Mutations in a helical minibinder against a MazG nucleotide pyrophosphohydrolase

A glycine lay exposed on a helix at the centre of the target site, with two aspartates close by and methionines farther along. The target was a MazG nucleotide pyrophosphohydrolase, possibly a single domain of it, from the unclassified Microgenomates group. All structures and binding effects described here were computed, and none was measured in a laboratory.

Target sequence: MNFEEFLEKARNIKEQYAQLNIVKGEQRWGYVNRTEALVGDVGDLMKMVMAKAGYREFPDLEKNLRHELVDCLWAIFVISDELGIRLENEVTPWLAEMQDKIIKEKQKTSK

Starting binder sequence: SEERRREVEREMLELMAEYLERLLDVVEKIIESYGSAELEKYLKEFDEILEEYRKEMRELEKELEEAIKEEQQ

Folding the sequences together gives this model.
């Protein structure tokens, strides 16, 4: 699955959850509270990264670490979608910009 | 109401900032205390900060839902 396919599936899943919330009479979440959820998820990720680095124990570390990374990615996607930002349109120019910075840095060190 | 909603959102943003400052401070202490008896104390503090954040945010989420319902009346 490529990035564009992932984002399209993620939009479909997000819409399905929104419809379930409407049926249950629950309010739509906005980007502020979606962001607070991400901040919490980063805390959980930090706990697992500490365990990976040998600072602490964490149960079923490898499975939970992979799952938490996906949770963080999902949260970033949901925030971008709430803001009306299509990430597939942002990554290509971002990568080109990063490549250009690397080329300029190499030119400085070769001279 | 819209006013109440904005107030709750501001409180969420403020809590996020406070939480991140506290977390970064304790992470620095965790790194500095590696291999010492003090490490376990700071790991517990990290867990307590995260748990407190989650608890307080759950309350703000309920207040946000109430404020949104009032705004839609």
């Amino acid at each position: 699955m490529n990035f564009e396919e992932f984002l399209e599936k993620a939009r479909n899943i997000k819409e399905q959850y929104a419809q379930l919330n409407i049926v249950k009479g629950e309010q739509r979440w906005g980007y502020v509270n979606r962001t607070e959820a991400l901040v919490g998820d980063v805390g959980d990720l930090m706990k697992m990264v500490m365990a990976k680095a040998g600072y602490r124990e964490f149960p079923d570390l490898e499975k939970n670490l992979r799952h938490e990374l996906v949770d963080c990615l999902w949260a970033i996607f949901v925030i971008s979608d709430e803001l009306g930002i299509r990430l597939e349109n942002e990554v290509t120019p971002w990568l080109a910009e990063m490549q250009d910075k690397i080329i300029k840095e190499k030119q400085k060190t070769s001279k | 109401s819209e006013e109440r909603r904005r107030e709750v959102e501001r409180e969420m943003l403020e809590l996020m900032a406070e939480y991140l400052e506290r977390l970064l401070d304790v992470v620095e202490k965790i790194i500095e205390s590696y291999g010492s008896a003090e490490l376990e104390k700071y790991l517990k503090e990290f867990d307590e900060i995260l748990e407190e954040y989650r608890k307080e945010m759950r309350e703000l989420e309920k207040e946000l839902e109430e404020a949104i319902k009032e705004e839609q009346q």

The 73-residue binder laid two helices across this glycine, target Gly40, and its surroundings. Each mutant was made from, and compared with, the best design up to that point, termed the parent sequence. Mutations always refer to the binder.

1. E9K, M16E, F46H and R54Q replaced binder residues that touched, respectively, target Val32; Thr35, Glu36 and Val39; Met46 and Met50; and Gly40, Asp41 and Asp44. Swapping them in was predicted to leave a weaker binder, with no reliable placement on the target. Losing the Arg54 salt bridges to the aspartates, or putting a negative charge beside target Glu36, may have contributed.

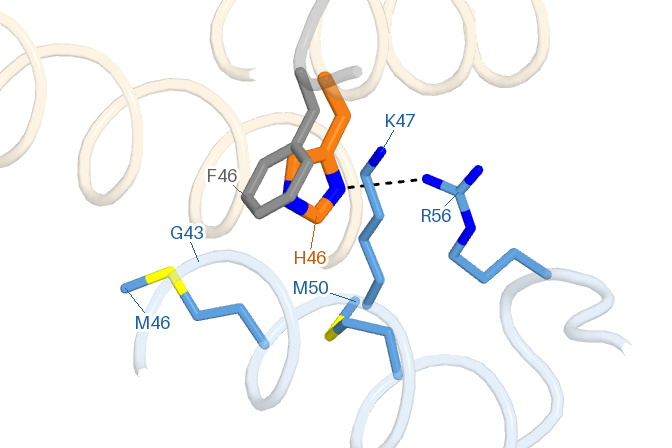
F46H (old side chain gray, new orange) is shown with target Gly43, Met46, Lys47, Met50 and Arg56 (blue). Throughout, dashed lines are the polar contacts of just the one model drawn; some don't hold up in repeat predictions, and the text doesn't count them.

2. L43N, F46Y, E61R and I68Q altered the second helix at contacts with, respectively, target Arg56; Met46 and Met50; Trp29 and the like-charged Glu36; and Gln27. The computed outcome was a more stable complex, and the mutant became the parent sequence. Binder Asn43 and Tyr46 hydrogen-bonded to the backbone of target Tyr55 and Gly43, respectively, while binder Arg61 formed a salt bridge with target Glu36. Backbone bonds and the replacement of repulsion by attraction probably outweighed the contacts lost at target Asn33 and Gln27, although no mutation was isolated.

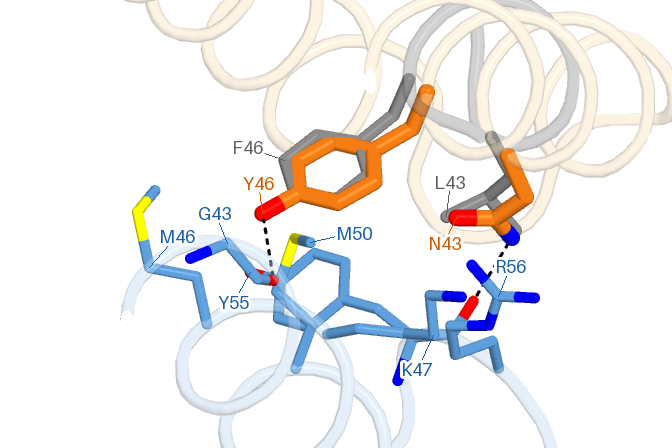
F46Y and L43N are shown with target Gly43, Met46, Lys47, Met50, Tyr55 and Arg56.

3. Y34H changed a loop residue resting on target Tyr55, and K44R one without a persistent contact. The mutant was modelled as about equally potent at binding, and the parent sequence was kept. Binder His34 still met target Tyr55 and binder Arg44 stayed clear, suggesting that a smaller ring sufficed in the loop.

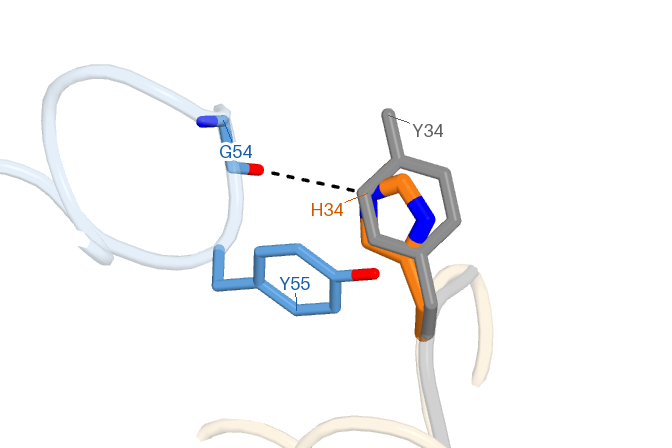
Y34H is shown with target Gly54 and Tyr55.

4. I31V, D47Y, Y53F and M57I were combined. Binder Ile31 had touched target Tyr55, and binder Asp47 had paired with target Lys47 and Arg56. Binder Tyr53 had hydrogen-bonded to the backbone of target Glu36, which binder Met57 also contacted. The mutant was expected to bind far less tightly and could not be positioned with confidence. Removal of the carboxylate and the tyrosine hydroxyl was a plausible cause.

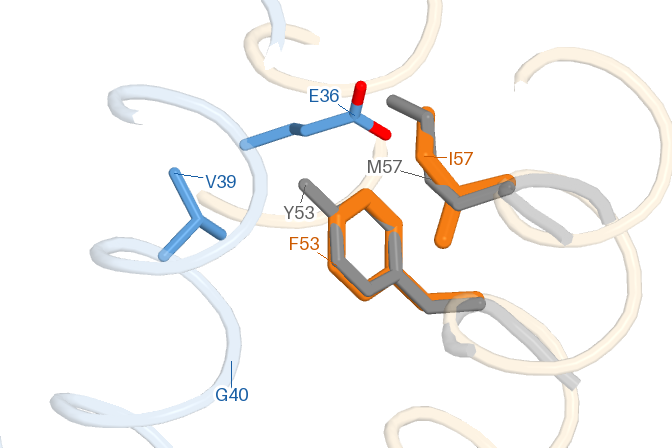
Y53F and M57I are shown with target Glu36, Val39 and Gly40.

5. L50N replaced a leucine lying over target Gly40, Gly43 and Asp44, and Q72R a glutamine that grazed target Gln27. These substitutions left an about equally good binder in the prediction and were not retained. Binder Asn50 only skimmed the target, binder Arg72 had no lasting contact, and binder Arg54 lost its bridge to target Asp41. The thinner contacts did not explain the unchanged result.

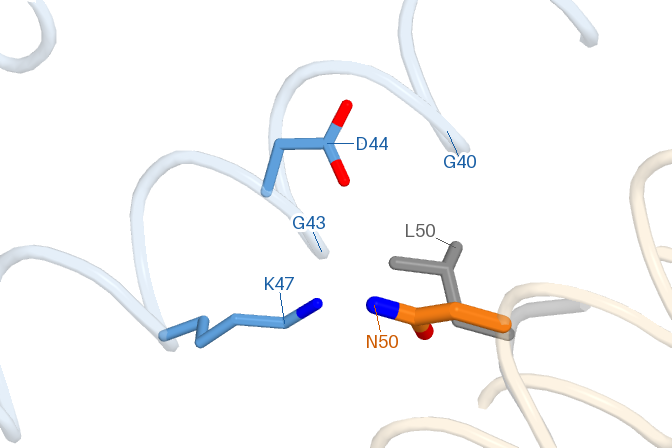
L50N is shown with target Gly40, Gly43, Asp44 and Lys47.

6. I30W, D47W and R54H placed rings where the binder had touched target Met50 and Tyr55, the basic pair Lys47 and Arg56, and the acidic pair Asp41 and Asp44. The modelled complex was greatly destabilized, and its arrangement was uncertain. Tryptophan and a mostly neutral histidine presumably could not sustain the salt bridges, and the added bulk may have clashed.

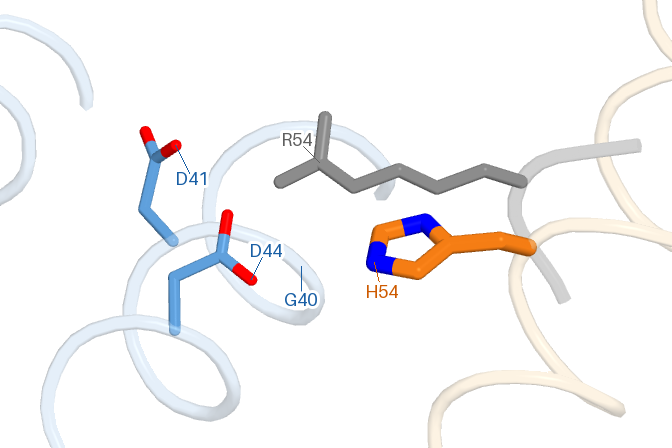
R54H is shown with target Gly40, Asp41 and Asp44.

7. E9R and M16I changed first-helix contacts with target Val32 and with Thr35, Glu36 and Val39. N43K and R54Y replaced the binder's hydrogen-bond partners for the backbone of target Tyr55 and Gly40. Predicted binding was far less potent, and no dependable complex emerged. Lysine may have been repelled by target Arg56, while tyrosine offered the target aspartates no positive charge.

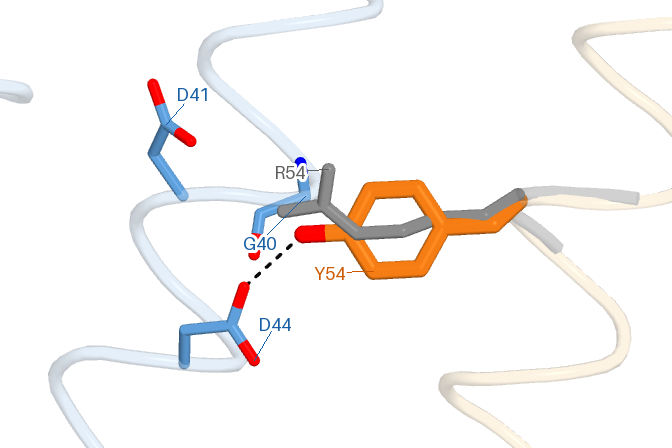
R54Y is shown with target Gly40, Asp41 and Asp44.

8. E9Q, D47V, L50M and E65R affected contacts with, respectively, target Val32; Lys47 and Arg56; Gly40, Gly43 and Asp44; and Gln27. Binder Glu65 had also lain near the like-charged target Glu26. Much looser binding was expected, and the binder's position was unresolved. Any relief of that repulsion was perhaps outweighed by losing the Asp47 salt bridges.

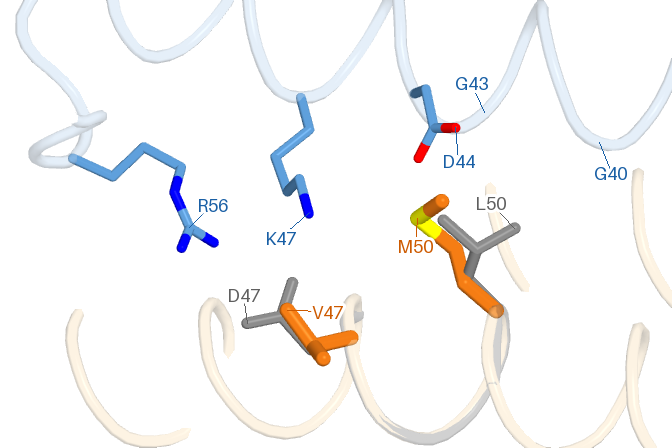
L50M and D47V are shown with target Gly40, Gly43, Asp44, Lys47 and Arg56.

9. L13F enlarged a residue that had no consistent target contact in this parent sequence, and M57I replaced one lying against target Glu36. The swap gave a stronger predicted binder, which became the parent sequence. Binder Phe13 reached target Val32, apparently taking over from binder Met12, and binder Ile57 stayed against target Glu36. Binder Tyr19 also gained a hydrogen bond to the backbone of target Val39. The two hydrophobic side chains may together have seated the helices more snugly.

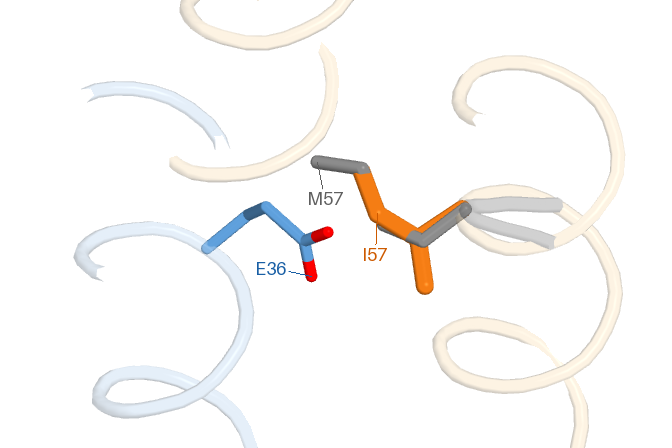
M57I is shown with target Glu36.

10. E9D, R54L and K69R changed the binder residues meeting target Val32, the patch of Gly40, Asp41 and Asp44, and Gln27. The calculation indicated a severely destabilized complex without a trustworthy geometry. Leucine could supply neither the salt bridges nor the side-chain hydrogen bond of arginine, making R54L the likeliest cause, though not an isolated one.

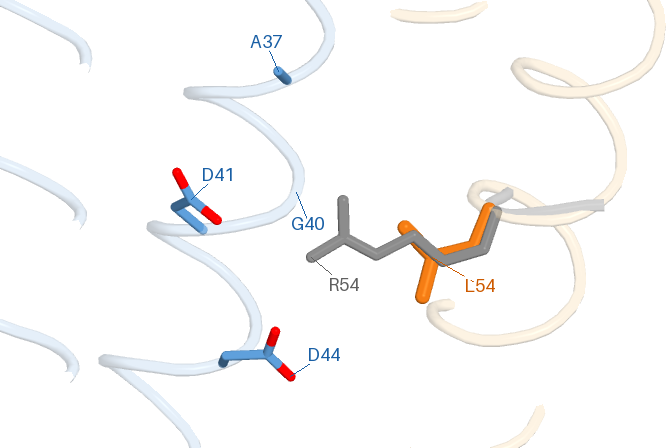
R54L is shown with target Ala37, Gly40, Asp41 and Asp44.

11. N43S shortened the residue bonded to the backbone of target Tyr55, and Q68I restored an isoleucine where glutamine had brushed target Gln27. The mutant was predicted to bind less potently. Binder Ile68 sat more fully against target Gln27, but binder Ser43 kept only the contact with target Arg56. Serine was probably too short to reach the backbone.

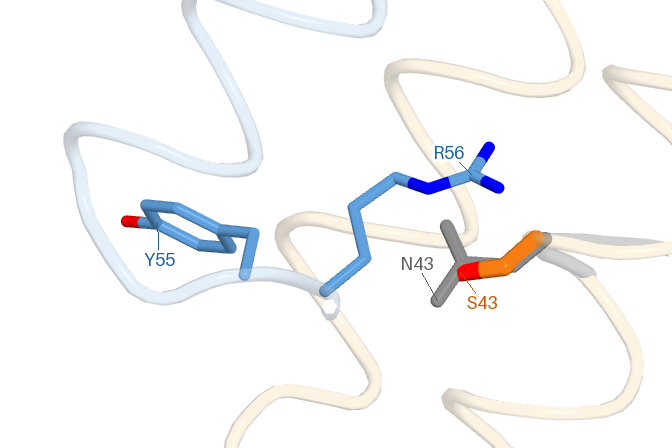
N43S is shown with target Tyr55 and Arg56.

12. E9D shortened the side chain touching target Val32, and V27G removed the one against target Met46 and Met50. The binder was expected to bind far less tightly. Binder Asp9 still reached target Val32, whereas binder Gly27 made no stable contact, and the hydrogen bond from binder Tyr19 disappeared. Glycine likely left a gap beside the methionines and may have loosened the helix.

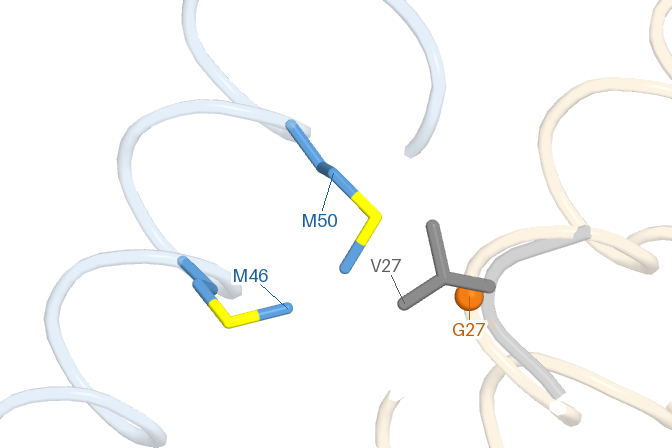
V27G is shown with target Met46 and Met50.

13. L24G changed a residue without a regular target contact, Y34H the loop residue on target Tyr55, and E65A one touching target Gln27. Together they yielded a stronger binder by prediction, and this became the parent sequence. Binder His34 added a hydrogen bond to the backbone of target Gly54, binder Ala65 still met target Gln27, and binder Gly24 stayed out of the interface. The new bond and the removal of an acid near target Glu26 may have helped. Because Y34H had brought no gain in mutant 3, it could not be credited alone.

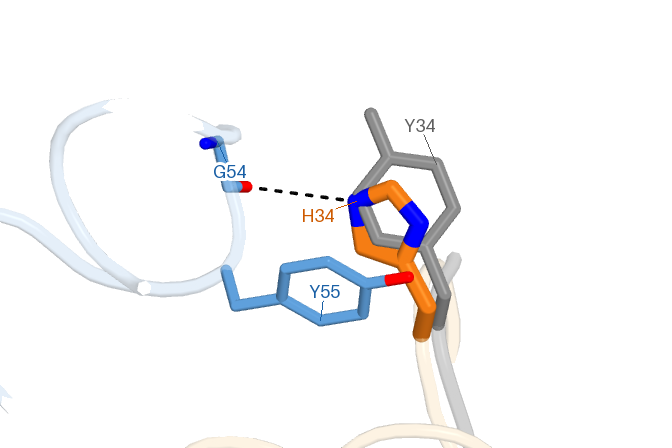
Y34H is shown with target Gly54 and Tyr55.

14. I31S, N43Y, L50Y and K69R replaced contacts with, respectively, target Tyr55, the Tyr55 backbone and Arg56, Asp44, and Gln27. The predicted complex was much less stable, with no well-defined binding mode. The tyrosines may have been too bulky, and the Asn43 hydrogen bond was presumably lost.

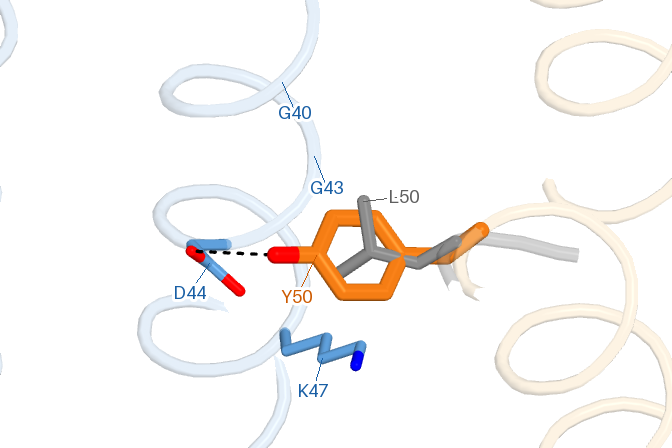
L50Y is shown with target Gly40, Gly43, Asp44 and Lys47.

15. A17G and E18K altered residues that did not steadily touch the target, and I31V trimmed one against target Tyr55. Computed binding remained about equally potent, so the parent sequence stood. Binder Val31 kept the contact and the other two gained none, suggesting that a smaller branched side chain was adequate there.

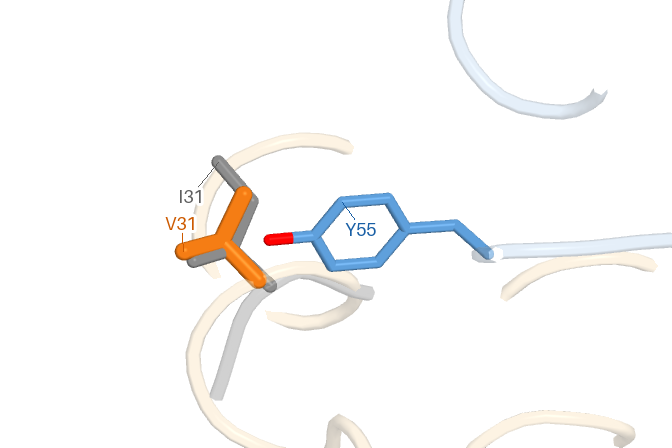
I31V is shown with target Tyr55.

16. V27I, D47P, Y53K and I57V changed contacts with, respectively, target Met46 and Met50; Lys47 and Arg56; Glu36, Val39 and Gly40; and Glu36. Far weaker binding was expected, and no convincing placement was found. Proline removed the carboxylate and probably distorted the second helix, while lysine lacked a flat ring to cover target Gly40.

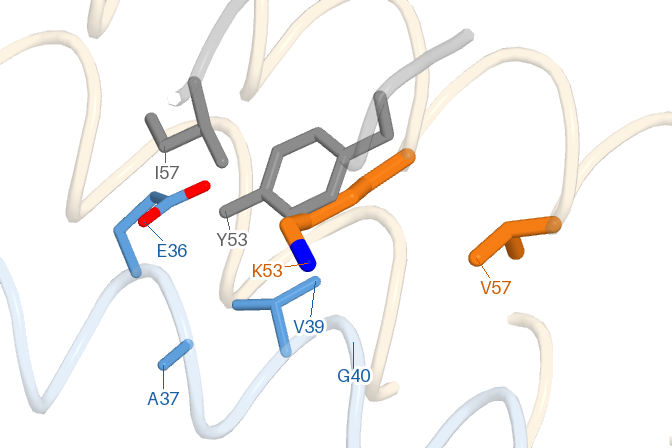
Y53K and I57V are shown with target Glu36, Ala37, Val39 and Gly40.

17. A17G and R22K modified first-helix residues with no sustained target contact. They were predicted to leave an about equally good binder and were not carried forward. Neither new residue engaged the target, which probably accounted for the tolerance.

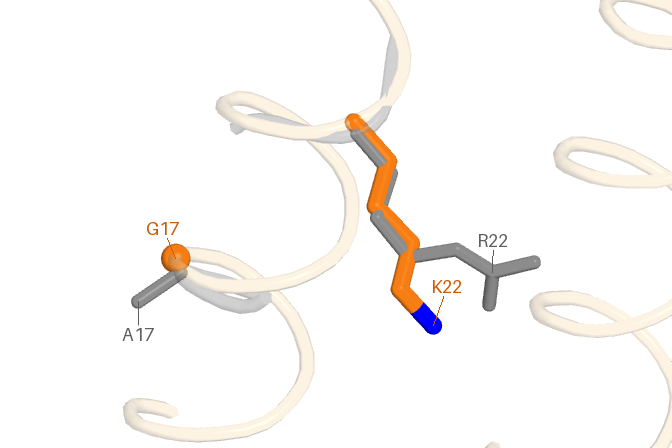
A17G and R22K are shown, with no target residue near enough to be drawn.

18. D25A changed a residue outside the interface, and K69R one touching target Gln27. The modelled stability of the complex was essentially unchanged, and the parent sequence was kept. Binder Ala25 made no steady contact and binder Arg69 preserved the one with target Gln27, as suited an exchange of long basic side chains.

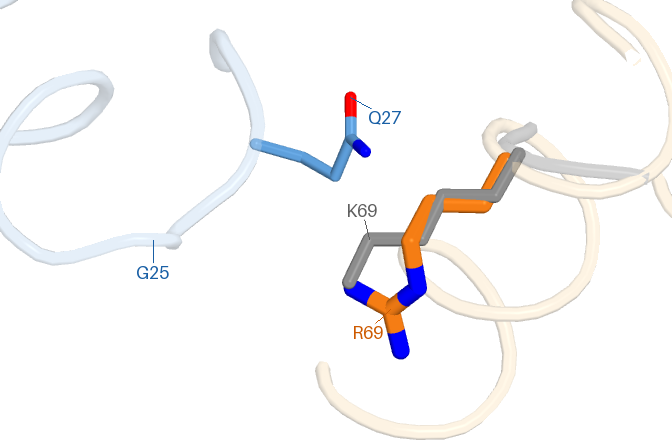
K69R is shown with target Gly25 and Gln27.

Mutant 13 was the best design overall, carrying L13F, L24G, Y34H, L43N, F46Y, M57I, E61R, E65A and I68Q. Its interface was modelled confidently, and it was predicted to bind far better than the starting design.

Final binder sequence: SEERRREVEREMFELMAEYLERLGDVVEKIIESHGSAELEKYNKEYDEILEEYRKEIRELRKELAEAQKEEQQ

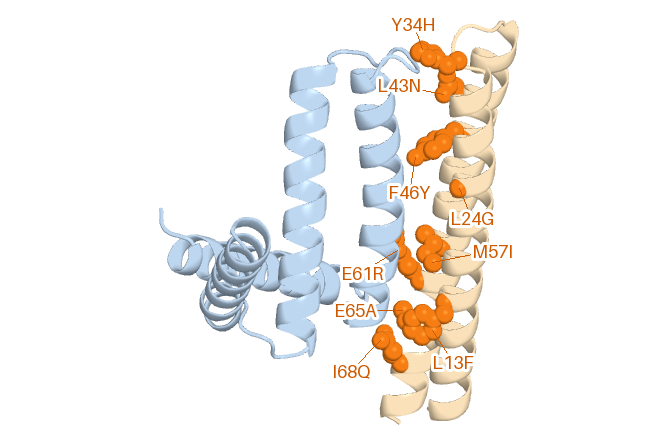
The final complex is shown with the target in pale blue, the binder in pale orange and the side chains differing from the start as orange spheres.

The predictions favored matched charges along the binder's second helix: Asp47 facing target Lys47 and Arg56, Arg54 facing target Asp41 and Asp44, and Arg61 facing target Glu36. They also favored side chains able to hydrogen-bond to exposed target backbone, namely binder Tyr19, His34, Asn43, Tyr46 and Tyr53. Hydrophobic residues suited the nonpolar patches, with binder Phe13 on target Val32, binder Met16 and Leu20 on target Val39, and binder Val27, Ile30 and Ile31 around target Met46, Met50 and Tyr55. Binder positions 17, 18, 22, 25, 44, 69 and 72 tolerated the changes tried. The predictions argued against replacing binder Asp47, Tyr53 or Arg54, exchanging Asn43 for serine, lysine or tyrosine, and stripping Val27 to glycine. Every mutant altering binder Glu9 also fared worse, but each of these cautions rested on mutations made in combination.